The target was the BMC domain of the carboxysome assembly protein CcmO from Synechococcus sp.

Target sequence: ALGVICTRSFPAVVGTADMMLKSADVTLIGYEKTGSGFCTAIIRGGYADIKLALEAGVATARQFEQYVSSTILPRPQGNLEAVLP

Starting antibody Fv, with heavy (HC) and light (LC) chains each numbered sequentially: VH: EVQLVQSGAEVKKPGSSVKVSCKASGGTRKGPRMSWVRQAPGQGLEWMGVIIIFLGVTNYAQKFQGRVTITADESTSTAYMELSSLRSEDTAVYYCARLDGTLGSFWSWGQGTLVTVSS VL: NFMLTQPHSVSESPGKTVTISCTRSSGNDDFDDDQWYQQRPGSAPTTVIYENSKRASGVPDRFSGSIDSSSNSASLTISGLKTEDEADYYCQSSDILYMQSVFGGGTKLTVL

Here is the predicted structure of the unmutated complex.
Amino acid sequence: ALGVICTRSFPAVVGTADMMLKSADVTLIGYEKTGSGFCTAIIRGGYADIKLALEAGVATARQFEQYVSSTILPRPQGNLEAVLP
Amino acid sequence: EVQLVQSGAEVKKPGSSVKVSCKASGGTRKGPRMSWVRQAPGQGLEWMGVIIIFLGVTNYAQKFQGRVTITADESTSTAYMELSSLRSEDTAVYYCARLDGTLGSFWSWGQGTLVTVSS
Amino acid sequence: NFMLTQPHSVSESPGKTVTISCTRSSGNDDFDDDQWYQQRPGSAPTTVIYENSKRASGVPDRFSGSIDSSSNSASLTISGLKTEDEADYYCQSSDILYMQSVFGGGTKLTVL
């Protein structure tokens, strides 16, 4: 499964990713920056671990008023990771 | 594989507080959570709140906001739930519960702690 | 904030099939994950179904779970009913965006 979380700044997405990695057995795939300044972290793991990591990530991002959005891809297409940052 | 052992039954007077402990042992995944759920006699399960233990981040059901405090001590693998300003309606069995790290996302439950509030 | 609604009771004869419904009062976008618990009097709940349709270890395959996103509902289906299935059943859903869990009111299953 893939998890995706977006925050309003790069420092926030890095701190969020750190908390997600500490909170569940997930792997950070990378970051994506947008022209609006929003930053996205992408994680991979089992579905249950992705949910736990995103729970921690959203809670972290909200404590600093940095949370924008998040989603889970339970069964991503096999080549989707090849086009991620 | 995770075992949750709770503190013993308590009898309390209205207006007082109770603090229930829940000690975890056995295998667990990173970033354990602990949830607290209660059940009044003859009633259903009622979620009270959760802590993400590593972060110290909590959230409480709206009904218990301002009266419940959930804490944890990682060094002893013990979580606590404190409920203040007790009323007779708070008479219930209080459960701790958390994800079983070896079996996916379903909860393991403590044995329950009966708290009786009577004058 | 949402609520889960279950019937108060259901009953059916041994060997038959029963379905217990669980309806959410408002939708959840991407993170629905429903659990079902069995509870006998005097005991802590035990997990029957997790992640919508997965059976917990030791749960017979006559127990199955399903969801219907269009109606915001989940169902626990028990086929080949046995008298030992008589218990209270609770659905539970979590909202990971807000660190919440919600339980349904519970359903008393009677096997006559």

All structures and binding outcomes described here were predicted, and none was tested experimentally.

## Trial 1: HC G101S

The substitution HC G101S, in CDR-H3, left the ranking about the same. Glycine had made no consistent contact, and serine only grazed target Ala48, so the added hydroxyl apparently had little to engage. The starting design remained the parent.

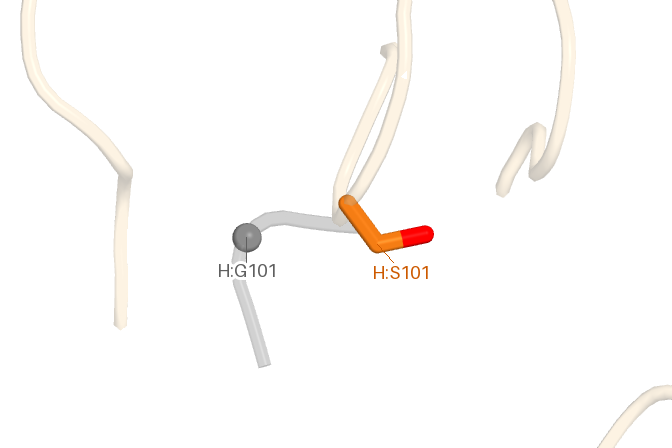
HC G101S, with the old binder overlaid on the new pose and no target residue near enough to draw; close-ups show old side chains in gray, new ones in orange and target residues in blue. The close-ups each come from a single predicted structure, whose polar contacts are dashed; the text goes by what most predictions agree on, which may be fewer bonds.

## Trial 2: HC L55I, LC L97S, LC S101Y

Combining HC L55I, LC L97S and LC S101Y gave a slightly better predicted binder, which became the parent. In CDR-H2, HC Ile55 kept leucine's contact with target Met19 and exchanged Ala56 for Lys22. In CDR-L3, LC Ser97 retained a backbone hydrogen bond to target Arg62. LC Tyr101 reached the target where serine had not, lying against Glu55 and hydrogen bonding to it. That reach plausibly helped, although no substitution was tested alone.

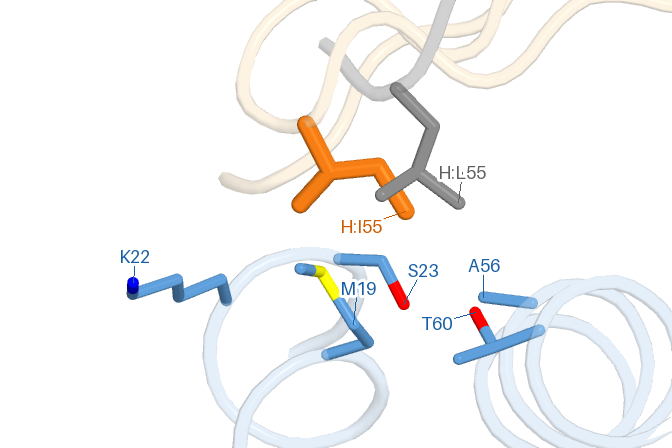
HC L55I beside target Met19, Lys22 and Ala56.

## Trial 3: HC K30R, HC R33F, LC Y98N

With HC K30R, HC R33F and LC Y98N, the design ranked far worse and could not be placed reliably on the target. In the parent's CDR-H1, HC Lys30 had hydrogen bonded to the backbone of target Leu21. HC Arg33 had bonded to the backbones of target Ser23 and Leu52 and formed a salt bridge with Glu55, none of which phenylalanine could do. LC Tyr98 had offered target Arg62 both packing and a hydrogen bond. Any of these changes could have contributed.

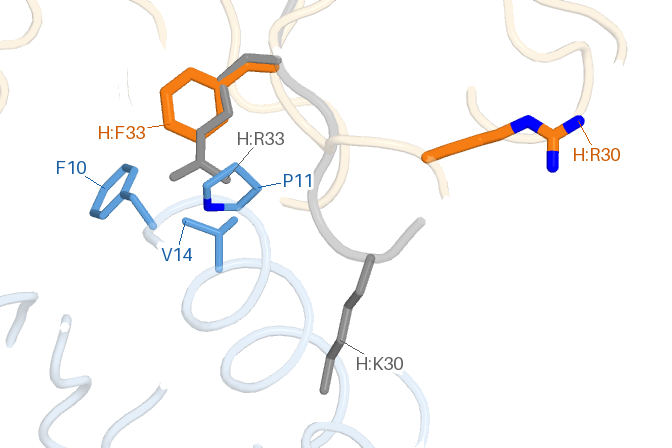
HC R33F and K30R near target Phe10, Pro11 and Val14, with the old binder overlaid on the new pose.

## Trial 4: HC R33H, LC Y98E

The pair HC R33H and LC Y98E was predicted to bind far worse, again without a dependable pose. Histidine, shorter and mostly neutral, was unlikely to reproduce arginine's polar network. Glutamate might have complemented the charge of target Arg62, but it lacked the ring that had rested there.

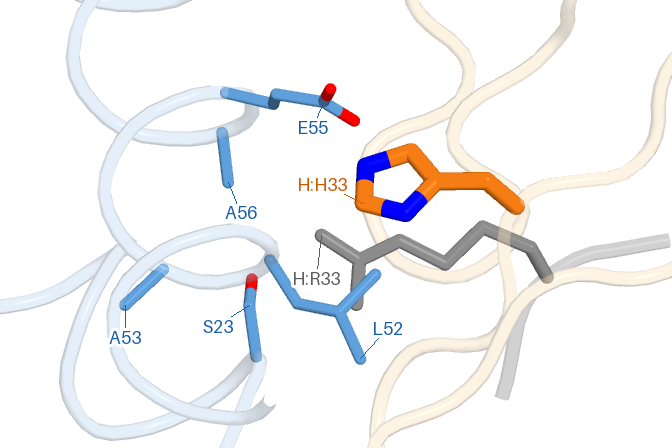
HC R33H with target Ser23, Leu52 and Glu55.

## Trial 5: LC S97W

LC S97W was expected to enhance affinity and was carried forward. Serine had supplied only a backbone hydrogen bond to target Arg62. Tryptophan preserved it and laid its indole against target Leu54, Val58 and Ile72. The gain most likely came from covering this hydrophobic patch between a helix and a strand.

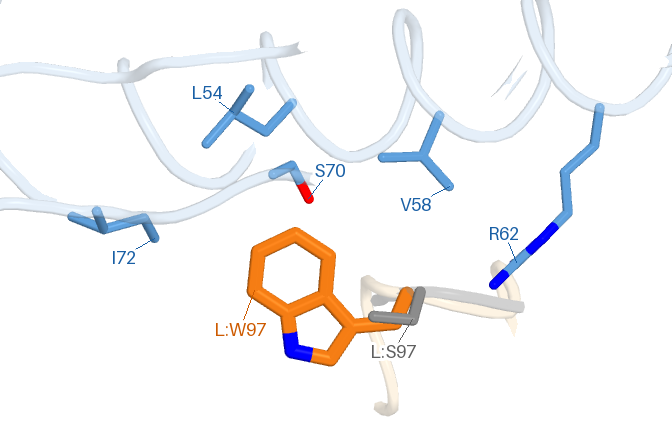
LC S97W with target Leu54, Val58, Arg62 and Ile72.

## Trial 6: HC R33F

On its own, HC R33F ranked worse than the parent. The ring touched target Leu52 and Glu55, but arginine's salt bridge and hydrogen bonds were gone. HC Lys30 also left target Leu21 and paired with Asp25. Packing alone seemed a poor replacement at a site offering a carboxylate and backbone carbonyls.

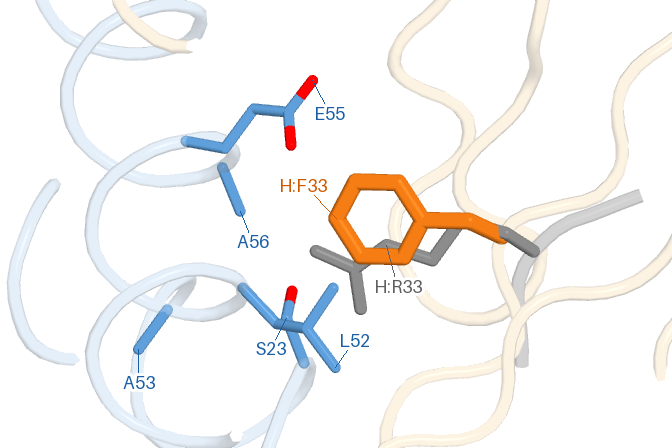
HC R33F beside target Ser23, Leu52 and Glu55.

## Trial 7: HC I55V

HC I55V was probably a poorer predicted binder and was not kept. Valine met target Met19 and Lys22, just as isoleucine had. The smaller side chain may have filled the space less well, but the contacts gave no clear explanation.

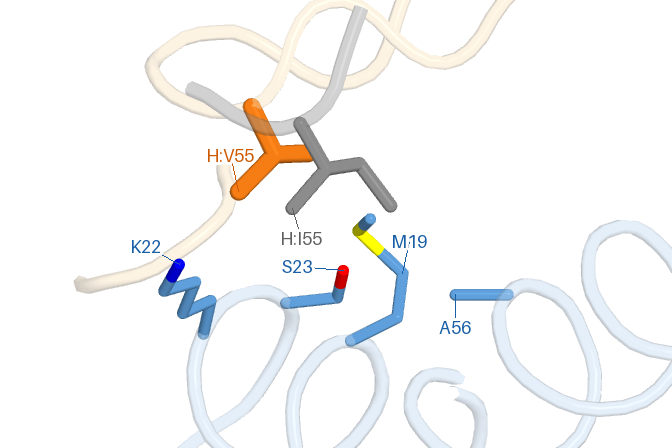
HC I55V with target Met19, Lys22, Ser23 and Ala56.

## Trial 8: HC G101S, LC I96L

Together, HC G101S and LC I96L ranked slightly better, and both entered the parent. HC Ser101 only brushed target Asp49 and Leu52, while LC Leu96 kept isoleucine's contacts with target Lys51 and Glu55. Nearby, LC Trp97 gained packing against target Ser70 and Thr71, and LC Met99 against target Ala59. Because the serine had been neutral in trial 1, leucine may have helped CDR-L3 settle, though it was not tested separately.

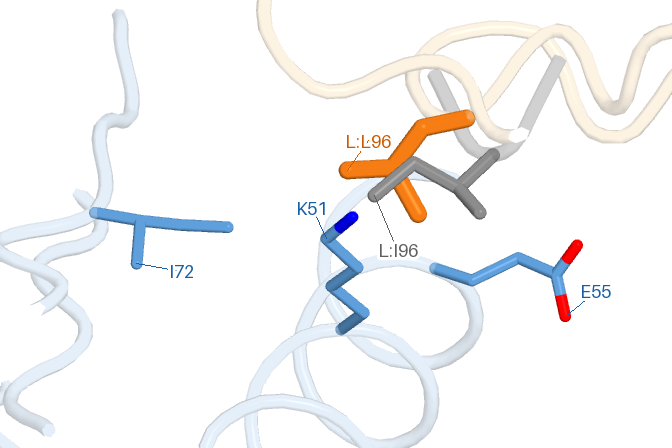
LC I96L with target Lys51, Glu55 and Ile72.

## Trial 9: HC R33F, LC Y98S

HC R33F with LC Y98S produced a far poorer predicted binder whose placement was uncertain. The pair removed both the arginine that engaged target Glu55 and the ring that lay against target Arg62, presumably weakening the hold of both chains.

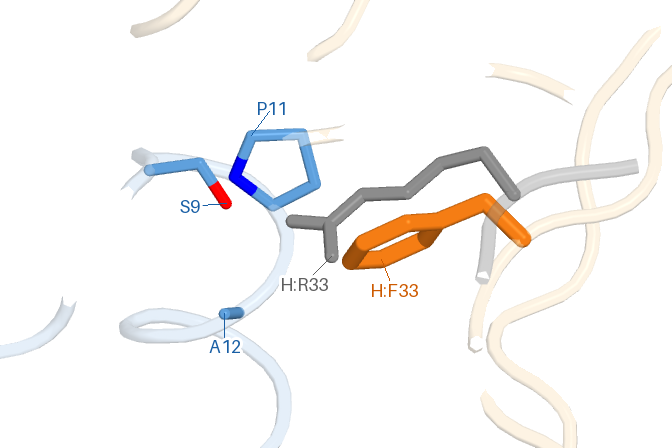
HC R33F near target Ser9, Pro11 and Ala12, with the old binder superimposed on the new pose.

## Trial 10: HC G31K, HC F54A, LC Y98T

The combination of HC G31K, HC F54A and LC Y98T was expected to reduce affinity. Where glycine had made little contact, HC Lys31 bonded to the backbones of target Leu21 and Ala24 and formed a salt bridge with Asp25. HC position 54 contributed little contact before or after. However, LC Thr98 lost tyrosine's hydrogen bond and most of its contact with target Arg62, and HC Lys30 lost its bond to target Leu21. Such losses apparently outweighed the new interactions.

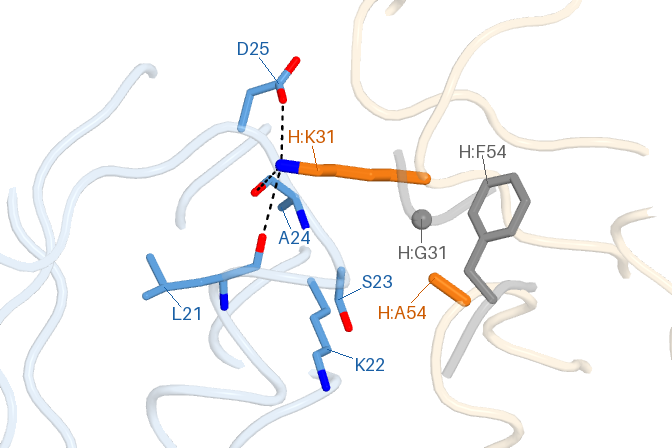
HC G31K and F54A beside target Leu21 through Asp25.

## Trial 11: HC G31L, HC S101I, LC L96K

A design carrying HC G31L, HC S101I and LC L96K ranked far worse and had no trustworthy pose. Both HC substitutions added bulk where small residues had skimmed the target, and LC Lys96 put a positive charge where leucine had touched target Lys51 and Glu55. Crowding or repulsion from that target lysine was possible, but the cause remained unresolved.

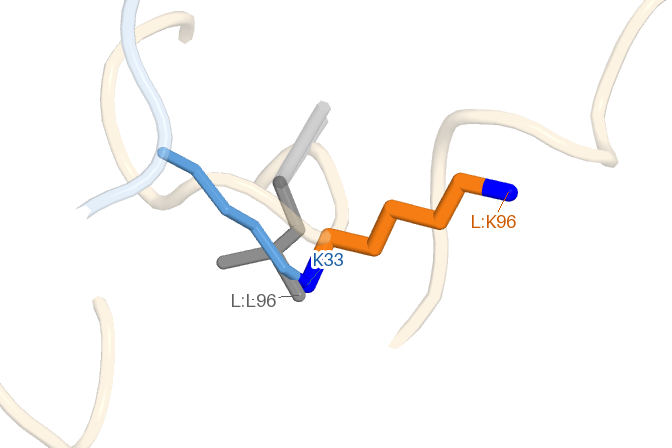
LC L96K near target Lys33, with the old binder overlaid on the new pose.

## Trial 12: HC G31K, HC R33F

With HC G31K and HC R33F, the antibody was predicted to bind far worse, and its orientation was uncertain. The contacts HC Lys31 had made in trial 10 evidently offered no rescue once arginine's links to target Ser23, Leu52 and Glu55 were removed.

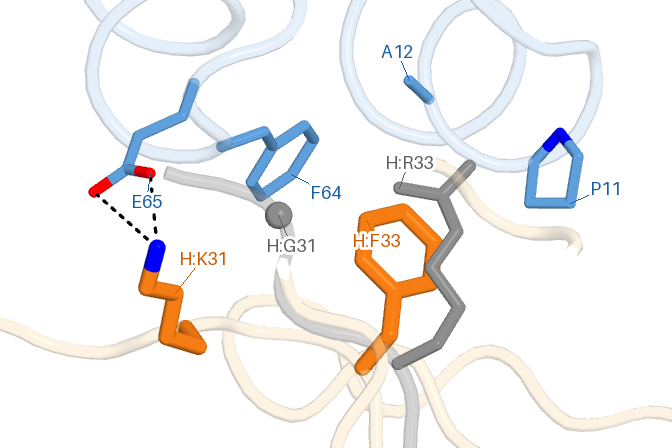
HC R33F and G31K near target Pro11, Ala12, Phe64 and Glu65, with the old binder superimposed on the new pose.

## Trial 13: HC R33F, LC F31D, LC Y98S

HC R33F, LC F31D and LC Y98S together ranked far worse and gave no reliable complex. In CDR-L1, aspartate replaced a ring that had rested on target Tyr47 and Ile72. A charge probably suited that surface poorly, but the other two substitutions had already caused a large drop in trial 9.

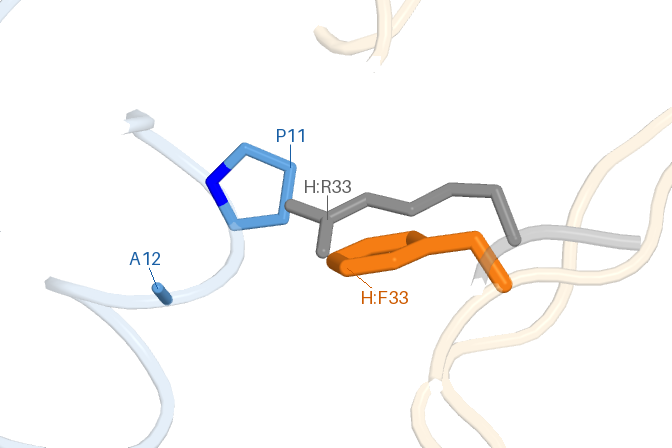
HC R33F near target Pro11 and Ala12, with the old binder overlaid on the new pose.

## Trial 14: HC R33F

Tested alone in the current parent, HC R33F was expected to reduce affinity sharply. Unlike in trial 6, no convincing pose survived. The reason for the larger penalty was unclear, but both trials pointed to arginine's salt bridge and hydrogen bonds as an anchor.

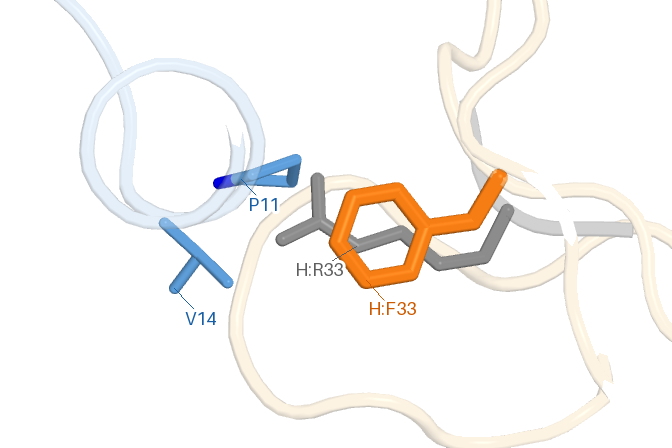
HC R33F near target Pro11 and Val14, with the old binder superimposed on the new pose.

## Trial 15: HC R33I, HC I52H, LC W97L

HC R33I, HC I52H and LC W97L yielded a far poorer predicted binder that could not be positioned with confidence. Isoleucine lacked arginine's hydrogen bond donors, histidine brought polarity to a contact with target Ala56, and leucine offered the hydrophobic patch less surface than tryptophan. Their effects could not be separated.

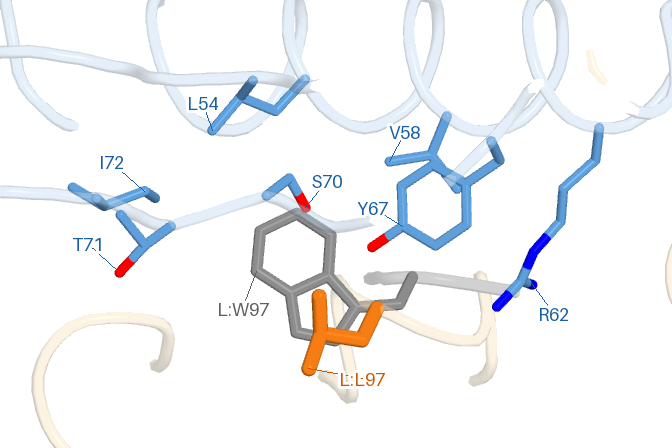
LC W97L with target Leu54, Val58, Arg62 and Ile72.

## Trial 16: HC T28S, LC W97S

The design with HC T28S and LC W97S ranked worse. Neither residue at HC position 28 made lasting contact. LC Ser97 kept the backbone bond to target Arg62 but gave up packing against Leu54, Val58 and Ser70 through Ile72. This mirrored trial 5, making the missing indole the likely cause.

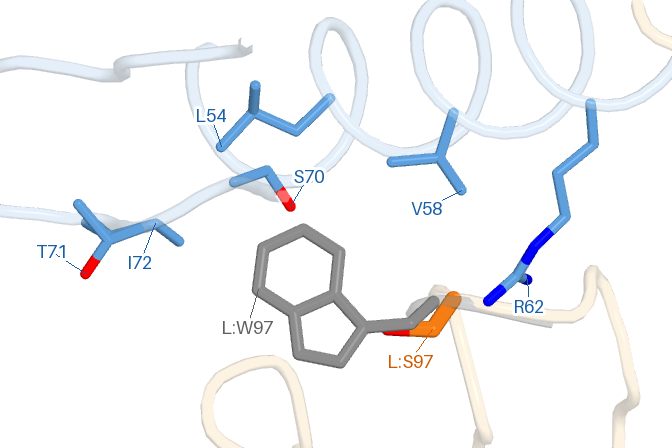
LC W97S beside target Leu54, Val58 and Ser70 through Ile72.

## Trial 17: HC G31K, LC W97S

Pairing HC G31K with LC W97S was expected to reduce affinity greatly. HC Lys31 again engaged target Leu21 through Asp25, but the tryptophan packing vanished, HC Lys30 lost its bond to target Leu21, and the pose shifted. The drop exceeded that in trial 16, suggesting that the new lysine was a burden here despite its contacts.

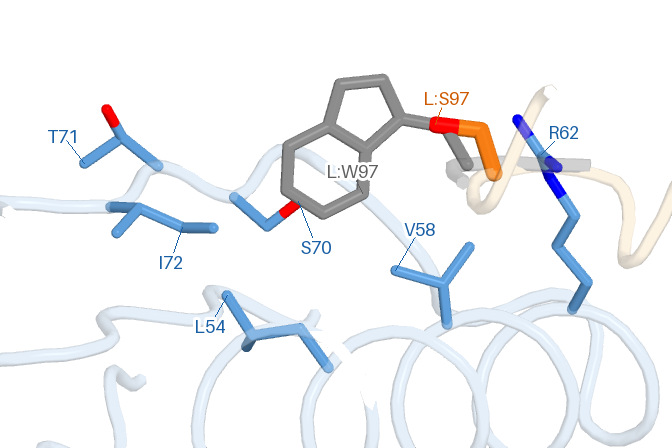
LC W97S with target Leu54, Val58, Arg62 and Ile72.

## Trial 18: HC I52V, HC S101H, LC F31Y

The variant bearing HC I52V, HC S101H and LC F31Y was predicted to bind worse. HC His101 gained packing against target Leu52, and LC Tyr31 kept phenylalanine's contacts while adding a hydrogen bond to the backbone of target Ile72. Against this, HC Val52 lost target Ala56, HC Lys30 lost its bond to target Leu21, and LC Trp97 lost target Thr71. The additions may have come at the expense of the existing fit.

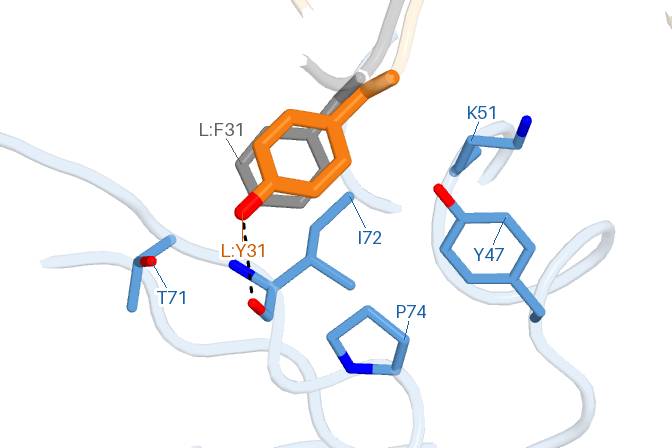
LC F31Y with target Tyr47, Lys51 and Ile72.

## Trial 19: LC W97S, LC Y98T, LC M99A

LC W97S, Y98T and M99A together ranked far worse. Serine kept only the backbone bond to target Arg62, threonine merely grazed target Val58 and Arg62, and alanine retained target Glu55 but lost Ala59. LC Phe31 also lost its contacts, suggesting that the large CDR-L3 side chains had helped seat the neighbouring loop.

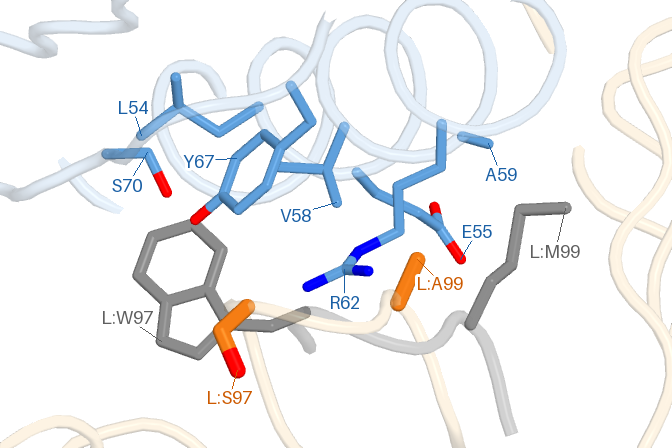
LC W97S and M99A with target Leu54, Glu55, Val58, Ala59 and Arg62.

## The resulting design

The best design came from trial 8 and ranked far better than the start. It carried HC L55I, HC G101S, LC I96L, LC L97W (by way of serine) and LC S101Y, and its interface was predicted with confidence.

Final sequence: VH: EVQLVQSGAEVKKPGSSVKVSCKASGGTRKGPRMSWVRQAPGQGLEWMGVIIIFIGVTNYAQKFQGRVTITADESTSTAYMELSSLRSEDTAVYYCARLDSTLGSFWSWGQGTLVTVSS VL: NFMLTQPHSVSESPGKTVTISCTRSSGNDDFDDDQWYQQRPGSAPTTVIYENSKRASGVPDRFSGSIDSSSNSASLTISGLKTEDEADYYCQSSDLWYMQYVFGGGTKLTVL

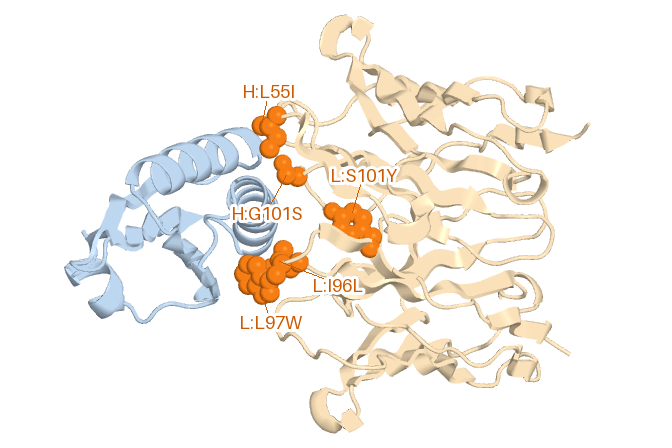
The final complex, with the target in pale blue, the binder in pale orange and side chains that differ from the start as orange spheres.

The predictions favored a polar anchor combined with broad hydrophobic packing. The clearest evidence supported arginine at HC 33, joining target Glu55 to the backbones of Ser23 and Leu52, and tryptophan at LC 97, covering target Leu54, Val58 and the strand around Ile72. Isoleucine at HC 55 was probably preferable to valine against target Met19 and Lys22.

Combined substitutions gave less direct support for aromatic residues in the light chain: LC Tyr98 against target Arg62, LC Tyr101 against target Glu55, and LC Phe31 against target Tyr47 and Ile72. Nonpolar HC Ile52, LC Leu96 and LC Met99 completed the packing, while HC Lys30 bonded to the backbone of target Leu21 and LC Asp33 paired with target Lys51.

The predictions disfavored replacing HC Arg33 or shrinking the CDR-L3 aromatics. Designs with bulky residues at HC 31 or HC 101 also ranked worse, though always alongside other changes. Extra contacts were favored only when the central arginine and the aromatic packing already in place were preserved.